Mutating an antibody Fv against a bacterial integron gene cassette protein

The target was a bacterial integron gene cassette protein: MTRPISSIEATVLENAVRIGAVGNLSPETVASIRQLSVTATCKCGCATVWFGPKGDAAKGSIAAEACGTWNGVTIDIIVWCTDGQIVGLEVVGAGKVGLPDPTSVRSMEQWFQAP

The starting antibody Fv, numbered sequentially along each chain, was: VH: QVQLQESGPGLVAPSQSLSITCTVSGFSLTKDHDNWVRQPPGKGLEWLGMILSNGNTLYNSALKSRLSISKDNSKSQVFLKMNSLHTDDTARYYCARLYLLSDAYWGQGTTVTVSS VL: DIVLTQSPASLSASVGETVTITCRASGNIIGAFAWYQQKQGKSPQLLVYYAVNLEDGVPSRFSGSGSGTQYSLKINSLQPDDFGSYYCQHSYRGLTFGGGTKLEIK

Computed backbone of the complex, before any changes:
């Protein structure tokens, strides 16, 4: 089932792109984040969401990478793109993790040197 | 497919500098990070440092005064320089995409011997 | 800096046995933890990331566990291909490997 991207999902995605950009996303693509539709979710029950018609099979390259915290634990935030379009917001951590606090999003450099 | 290949001098005299080149393929240095790790003969792994996709560097604090990591994105190359070599810097030197946000990939490594 | 103390330094076991390798951190890692396998003469290979997640292609007889300062790698039903060295790694507040565990088949 498809649904609109949530406000929290969009904010995490926007912050990850702003803070952790490693790919070439057009300003138009970034401006359109809040118009994305979630087309698939992770079977594991984590907060990973996909926006393309093929779910995680649409993975191409990483457009942005960042870290954040969910319930006091570290998670990785990965923004996937294919052909210049955002296709996924992946969260990775110890087992089943939720969306990080959007204000906790940090660059890999900031995370690596965290106190 | 992702590949990393190290190329170094083999033998270097003490007090001199070490320079190793990592040539990468299957990914872009503007989109991923590169790490340097060494392994002395019969011993464990020691992380030396990394260069991030944006060009910023992080170093092992014990070695940072002797290390420099740089890259040339257009040539798909990452460079390690280590100054003031000692015989205990003899090791196999790897470049690697280590676990952080992506699958880990390691080069085959290149052996550097520091000896008179 | 967070130091990883890995134990045992060496271990002998027979095919079919279950073994456990442990890694203790000097401070809370908050799950930023990995296990690597290195076979003789080869480069290391990632087994487990974020303490509990198996890398694709790793046999299910491997499992990682732990949190905070205590982490373990368990290998059920040991196979001849499993002997070699194992290293833990953290990537929170620096990047460091444990001292390694040499697993020898008896």
């Amino acid at each position: 089932m498809t649904r609109p991207i949530s406000s929290i999902e969009a904010t995490v995605l926007e912050n990850a792109v702003r803070i952790g950009a490693v790919g070439n996303l057009s300003p138009e693509t970034v401006a359109s984040i809040r118009q994305l539709s979630v087309t698939a979710t992770c079977k594991c029950g984590c907060a990973t969401v996909w926006f393309g018609p093929k779910g995680d099979a649409a993975k191409g390259s990483i457009a942005a990478e960042a870290c954040g915290t969910w319930n006091g634990v570290t998670i990785d935030i990965i923004v996937w793109c294919t052909d210049g379009q955002i296709v996924g917001l992946e969260v990775v951590g110890a087992g089943k993790v939720g969306l990080p606090d959007p204000t906790s999003v940090r660059s890999m450099e900031q995370w690596f040197q965290a106190p | 497919q992702v590949q990393l290949q190290e190329s170094g001098p083999g033998l270097v005299a003490p007090s001199q500098s070490l320079s190793i080149t990592c040539t990468v393929s299957g990914f872009s240095l503007t989109k991923d990070h590169d790490n340097w790790v060494r392994q002395p003969p019969g011993k464990g792994l020691e992380w030396l440092g990394m260069i991030l996709s944006n060009g910023n560097t992080l170093y092992n604090s014990a070695l940072k005064s002797r290390l420099s990591i740089s890259k040339d994105n257009s040539k798909s190359q990452v460079f390690l320089k280590m100054n003031s070599l000692h015989t205990d810097d003899t090791a196999r030197y790897y470049c690697a995409r280590l676990y952080l946000l992506s699958d880990a990939y390691w080069g085959q490594g290149t052996t550097v011997t520091v000896s008179s | 800096d967070i130091v990883l103390t890995q134990s045992p330094a060496s271990l002998s076991a027979s095919v079919g046995e279950t073994v456990t390798i442990t890694c203790r951190a000097s401070g809370n890692i908050i799950g930023a933890f990995a296990w690597y396998q290195q076979k003789q003469g080869k480069s290391p290979q990632l087994l487990v990331y974020y303490a509990v997640n198996l890398e694709d292609g790793v046999p299910s007889r491997f499992s990682g566990s732990g949190s905070g300062t205590q982490y373990s790698l368990k290998i059920n039903s040991l196979q001849p291909d499993d002997f070699g060295s194992y290293y833990c790694q953290h990537s929170y507040r620096g990047l460091t490997f444990g001292g390694g565990t040499k697993l020898e088949i008896k």

All structures and binding outcomes here were predicted by computer, not measured.

The starting Fv was the first template, the best design so far against which a new one was judged. The first mutation, light-chain A32V, enlarged a CDR-L1 residue with no steady target contact. The predicted interface became weaker. Valine found no lasting partner either, and light-chain G94 lost its backbone hydrogen bond with target F112. The extra bulk may have nudged neighbouring loops.

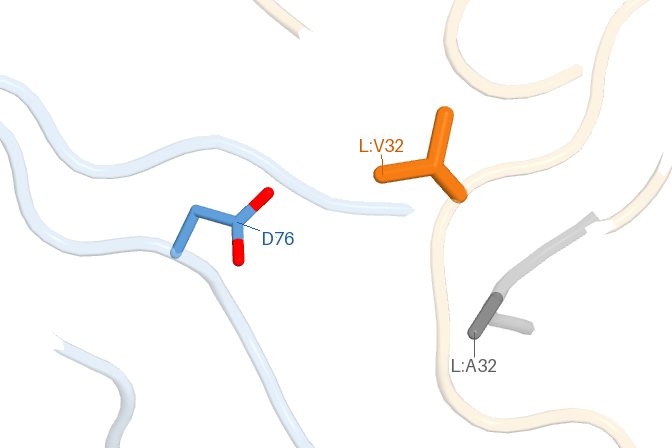
Light-chain A32V near target D76, with the old side chain gray, the new one orange and the target blue. Throughout, dashed lines are the polar contacts of just the one model drawn; the text counts only contacts that most of the models share.

The next design combined heavy-chain L52M with light-chain Y50K/Y92K. The leucine had rested on target E109, Y50 had covered target T74, I75, D76, V92 and G93, and Y92 had leaned on target W111. Predicted binding was severely impaired. No reliable pose emerged, so the cause was unclear, though trading two packed rings for flexible, charged lysines was a plausible cost.

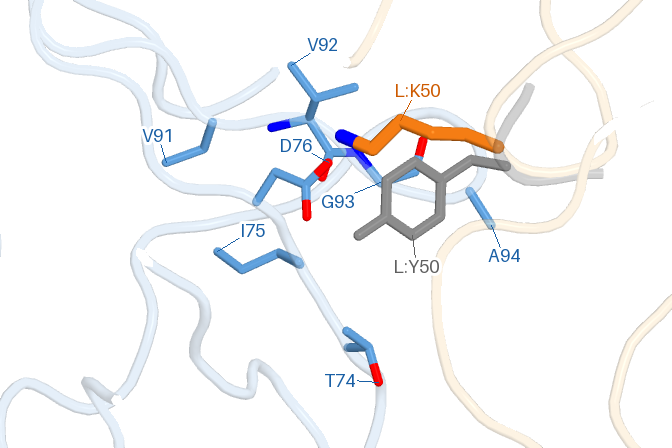
Light-chain Y50K, laid onto the template's pose, near target T74, D76 and V92.

Light-chain Y92V changed only the CDR-L3 tyrosine that lay against target W111. It reduced modelled binding. Valine made no steady contact, probably because it was too short to reach the tryptophan. Elsewhere, heavy-chain L52 gained contact with target F112, while heavy-chain L58 lost target Q113.

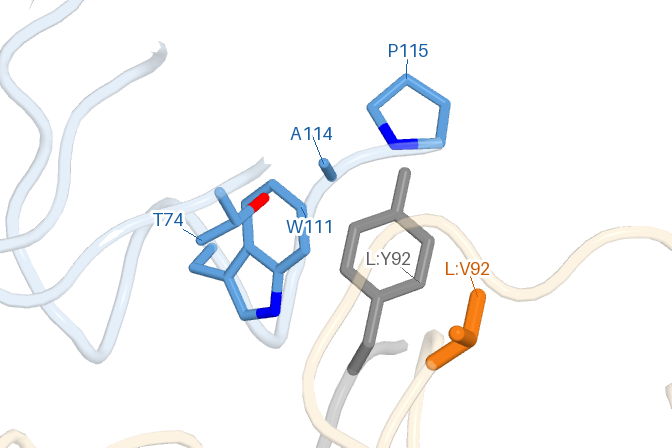
Light-chain Y92V with target T74, W111, A114 and P115.

Heavy-chain K31E reversed the charge of a CDR-H1 residue that only grazed target V22, S61 and I62. The computed interface became neither clearly stronger nor weaker, and the template kept its lysine. Glutamate brushed the same residues, suggesting that charge mattered little at so loose a contact.

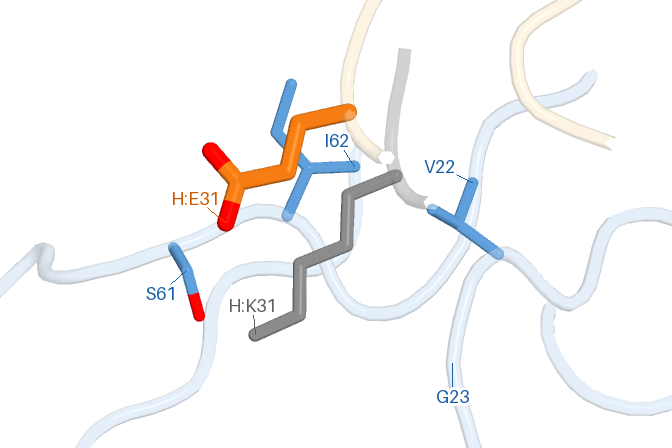
Heavy-chain K31E beside target V22, S61 and I62.

Heavy-chain H33L/L52N came together with light-chain I30H. H33 had hydrogen-bonded to target E65, L52 had touched target E109, and I30 had sat against target V73 and T74. Predicted binding was impaired. The Fv could not be placed with confidence, leaving no contacts to explain the loss or single out a mutation.

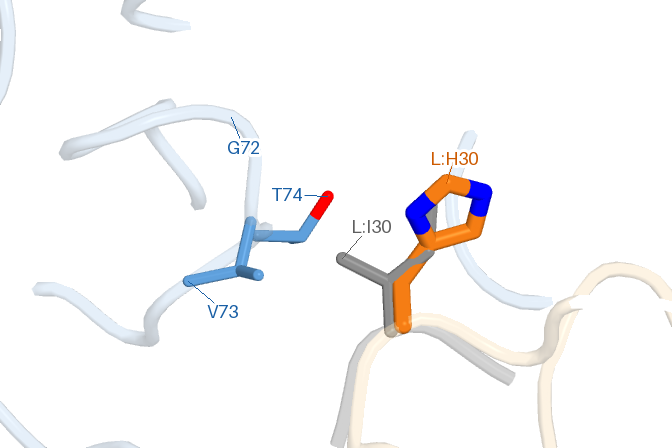
Light-chain I30H beside target G72, V73 and T74.

Heavy-chain S53D/N56H/L100W altered CDR-H2 and CDR-H3. S53 had skimmed target V22, N56 had hydrogen-bonded to target E109, and L100 had packed against target M108. The set sharply reduced modelled binding, and the pose was uncertain. Aspartate may have been repelled by the target's nearby E109, or tryptophan may have been too large, but both were guesses.

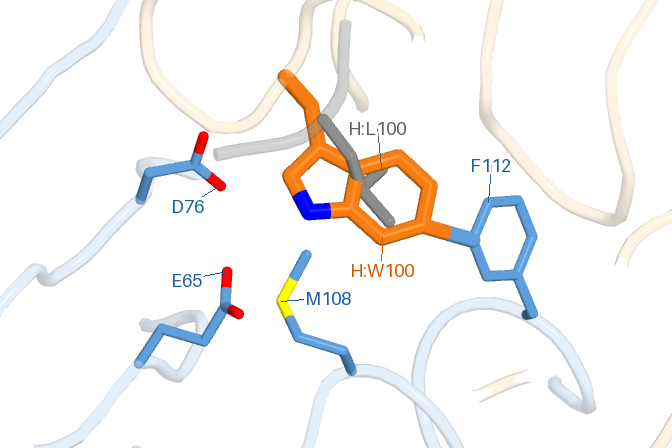
Heavy-chain L100W among target E65, D76, M108 and F112.

Another design joined heavy-chain H33F to light-chain I30Q/L95F. The histidine had bonded to target E65, the isoleucine had touched target V73 and T74, and the leucine had met target F112. The predicted interface became stronger, and this design became the template.

Heavy-chain F33 gave up E65 and settled on M108, E109 and F112 of the target's helix. Light-chain Q30 hydrogen-bonded to target T74, and light-chain F95 stayed on F112. In the heavy chain, L52 extended its contacts to target F112 and Q113, while S53 replaced N56 as a hydrogen-bond partner of target E109. An aromatic ring plausibly suited the helix's greasy face, and an amide the polar threonine, but no mutation could be credited alone.

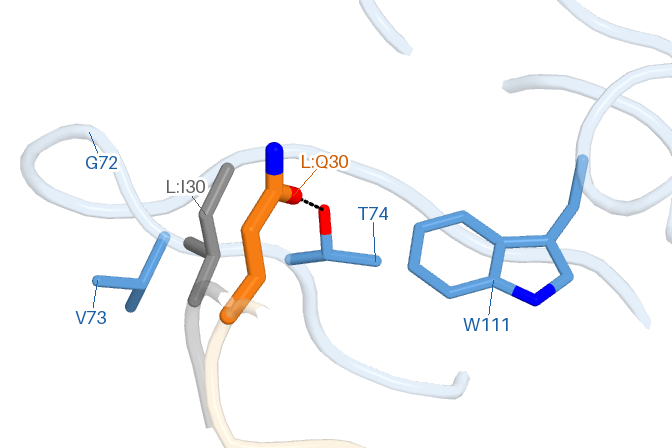
Light-chain I30Q with target V73, T74 and W111.

On this template, heavy-chain L52Y/N56E was paired with light-chain R93F. L52 had spanned target E109, F112 and Q113, N56 had touched Q113, and R93 had lain against target A114. Computed binding was badly impaired, with no trustworthy pose. Tyrosine might have crowded the helix, and glutamate would have brought negative charge near target E109.

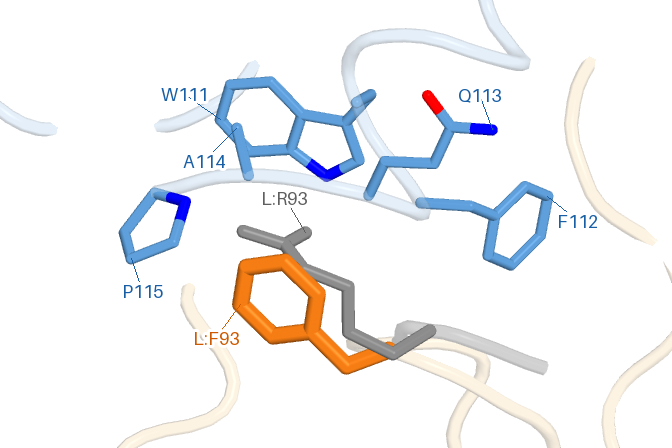
Light-chain R93F beside target residues W111 to P115.

Heavy-chain L29R replaced a CDR-H1 leucine that had no lasting contact with the target. It boosted predicted binding and was carried into the template. The arginine packed against target I62, heavy-chain T30 reached target E65, and light-chain Q30 gained a backbone hydrogen bond with target T74, although heavy-chain L101 left target M108. Arginine's long hydrocarbon stem can lie against a nonpolar residue, so reach may have mattered more than charge.

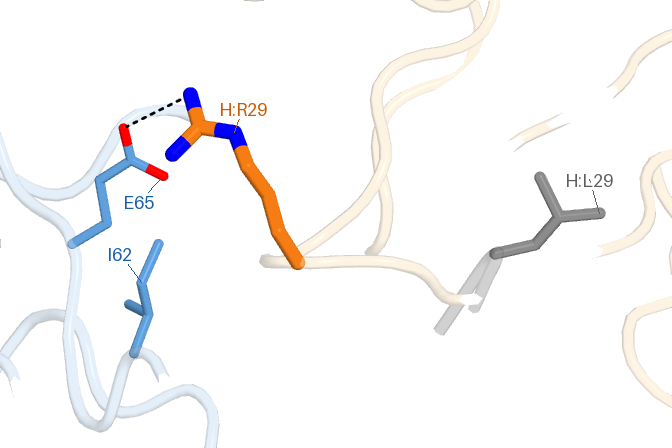
Heavy-chain L29R near target I62 and E65, with the old binder laid onto the new pose.

Light-chain V52A trimmed a CDR-L2 valine that rested on target A94. The modelled interface became weaker. Alanine held no steady contact, which suggested that even this small hydrophobic patch contributed and needed more than a methyl group to reach it.

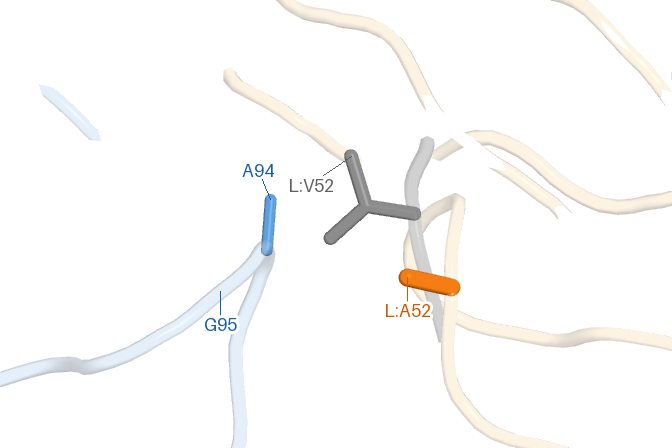
Light-chain V52A beside target A94 and G95.

Light-chain R93Y replaced an arginine that touched target A114 and hydrogen-bonded to the backbone of target W111 and A114. Predicted binding was roughly preserved, and the template was unchanged. Tyrosine lay against target A114 and P115, while heavy-chain N54 lost a hydrogen bond to target Q113. The added packing may have about offset the missing bonds.

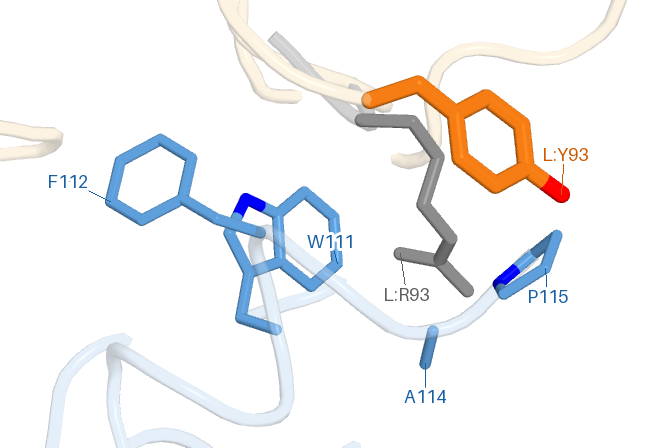
Light-chain R93Y with target W111, A114 and P115.

Heavy-chain L52I/L58Y was tried with light-chain Y50P. Both leucines had touched target F112, with L52 also on E109 and Q113, and the tyrosine had covered target D76, V92 and G93. The combination greatly reduced computed binding and gave no dependable pose. Proline removed a broad ring and restricted the backbone, making it a suspect, but the changes facing the helix could also have been responsible.

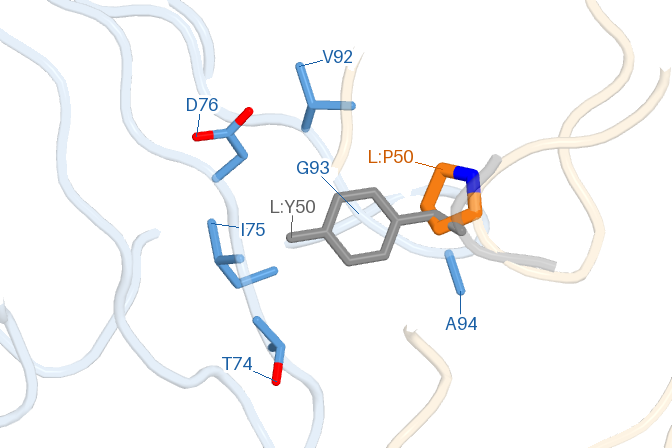
Light-chain Y50P near target D76, V92 and G93.

Next came heavy-chain F33L with light-chain N53D/G94S. F33 had pressed on target M108 and E109, N53 had hydrogen-bonded to the backbone of target G93 and G95, and G94 had just brushed target F112. The predicted interface became much weaker. All three new residues made only glancing contacts, and heavy-chain T30 and N54 lost their respective interactions with target E65 and Q113. Leucine probably could not fill the ring's place, and aspartate, unlike asparagine, has no side-chain hydrogen to donate to a backbone carbonyl.

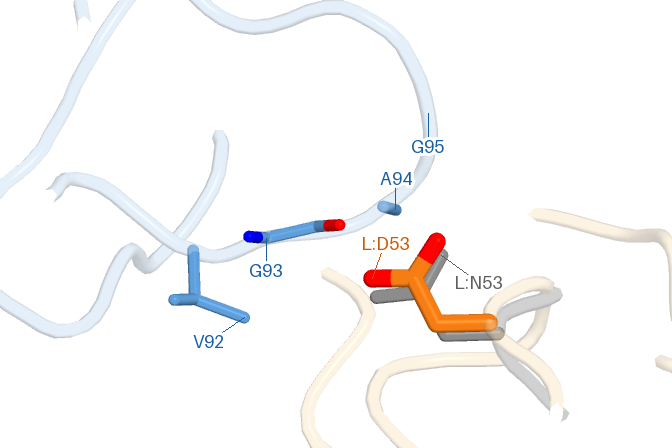
Light-chain N53D beside target residues V92 to G95.

Heavy-chain S53R was combined with light-chain Y50R/V52I. The serine had hydrogen-bonded to target E109, the tyrosine had lain over target D76, V92 and G93, and the valine had touched target A94. Modelled binding was impaired, although the new contacts looked attractive. Light-chain R50 formed a salt bridge with target D76, light-chain I52 reached target A94 and G95, and heavy-chain Y99 bonded to target E65. However, heavy-chain R53 did not keep the bond to E109, and light-chain Q30 lost its backbone bond with target T74. Those losses, or the cost of stripping water from charged groups, may have outweighed the gains.

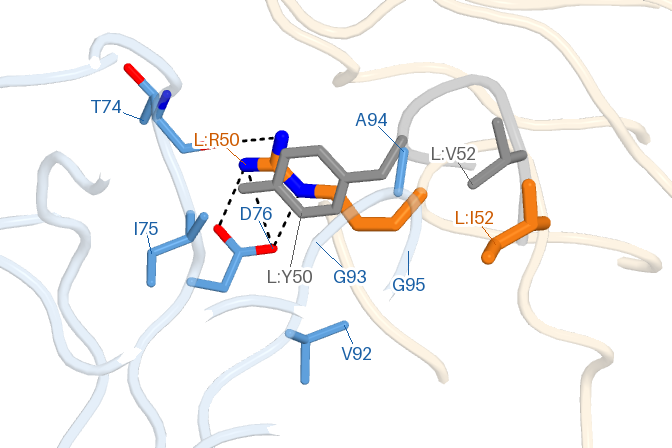
Light-chain Y50R/V52I with target T74, D76, V92, A94 and G95.

Heavy-chain N56G/D103A was joined to light-chain Y92D. N56 had hydrogen-bonded to target Q113, D103 had no steady contact, and Y92 had packed against target W111. The set boosted predicted binding and became the template. None of the new residues did more than graze the target, so their own contacts did not explain the gain. Elsewhere in the heavy chain, R29 reached target W80, and K31 touched target V22 and made a backbone hydrogen bond to target E65. Heavy-chain L100 left target M108 and W111, and L101 left target D76. The loops may have resettled enough to make up for the tyrosine, whose replacement by valine alone had been costly.

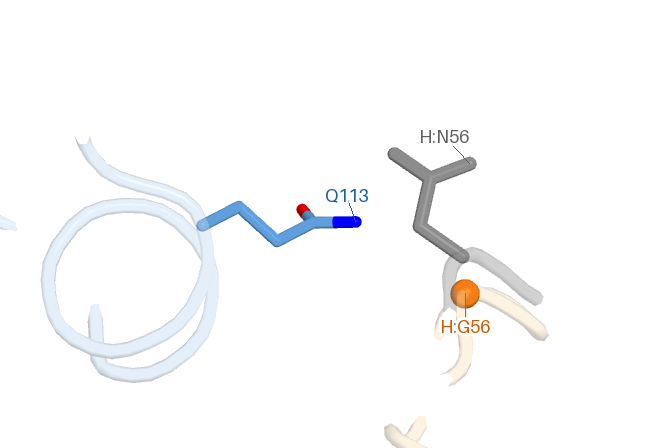
Heavy-chain N56G beside target Q113.

That design was the best overall, with a confidently modelled interface and far better predicted binding than the start. It carried heavy-chain L29R/H33F/N56G/D103A and light-chain I30Q/Y92D/L95F: VH: QVQLQESGPGLVAPSQSLSITCTVSGFSRTKDFDNWVRQPPGKGLEWLGMILSNGGTLYNSALKSRLSISKDNSKSQVFLKMNSLHTDDTARYYCARLYLLSAAYWGQGTTVTVSS VL: DIVLTQSPASLSASVGETVTITCRASGNIQGAFAWYQQKQGKSPQLLVYYAVNLEDGVPSRFSGSGSGTQYSLKINSLQPDDFGSYYCQHSDRGFTFGGGTKLEIK

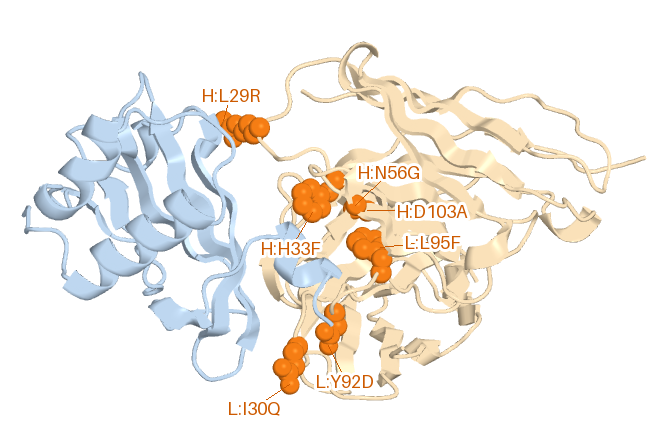
The final complex, with the target pale blue, the binder pale orange and the mutated side chains as orange spheres.

The predictions favored hydrophobic cover for the target's helix around M108 and F112, supplied by an aromatic ring at heavy-chain 33 together with heavy-chain M50, L52, L58, L98 and L101. On the target's strands, they favored a long side chain such as arginine at heavy-chain 29, against I62 and W80, with heavy-chain L100 lying over D76, I78 and V92. Heavy-chain K31, initially peripheral, ended in a salt bridge with target E109.

In the light chain, the favored pattern was tyrosine at 50 across target D76, V92 and G93, valine at 52 against target A94, glutamine at 30 by target T74, and asparagine at 53 bonding to the backbone of target G93. The predictions argued against enlarging light-chain A32 to valine, shrinking light-chain V52, or putting valine at light-chain 92. Every design that replaced heavy-chain L52 or light-chain Y50 also fared worse, though always alongside other mutations, so both looked safest left in place.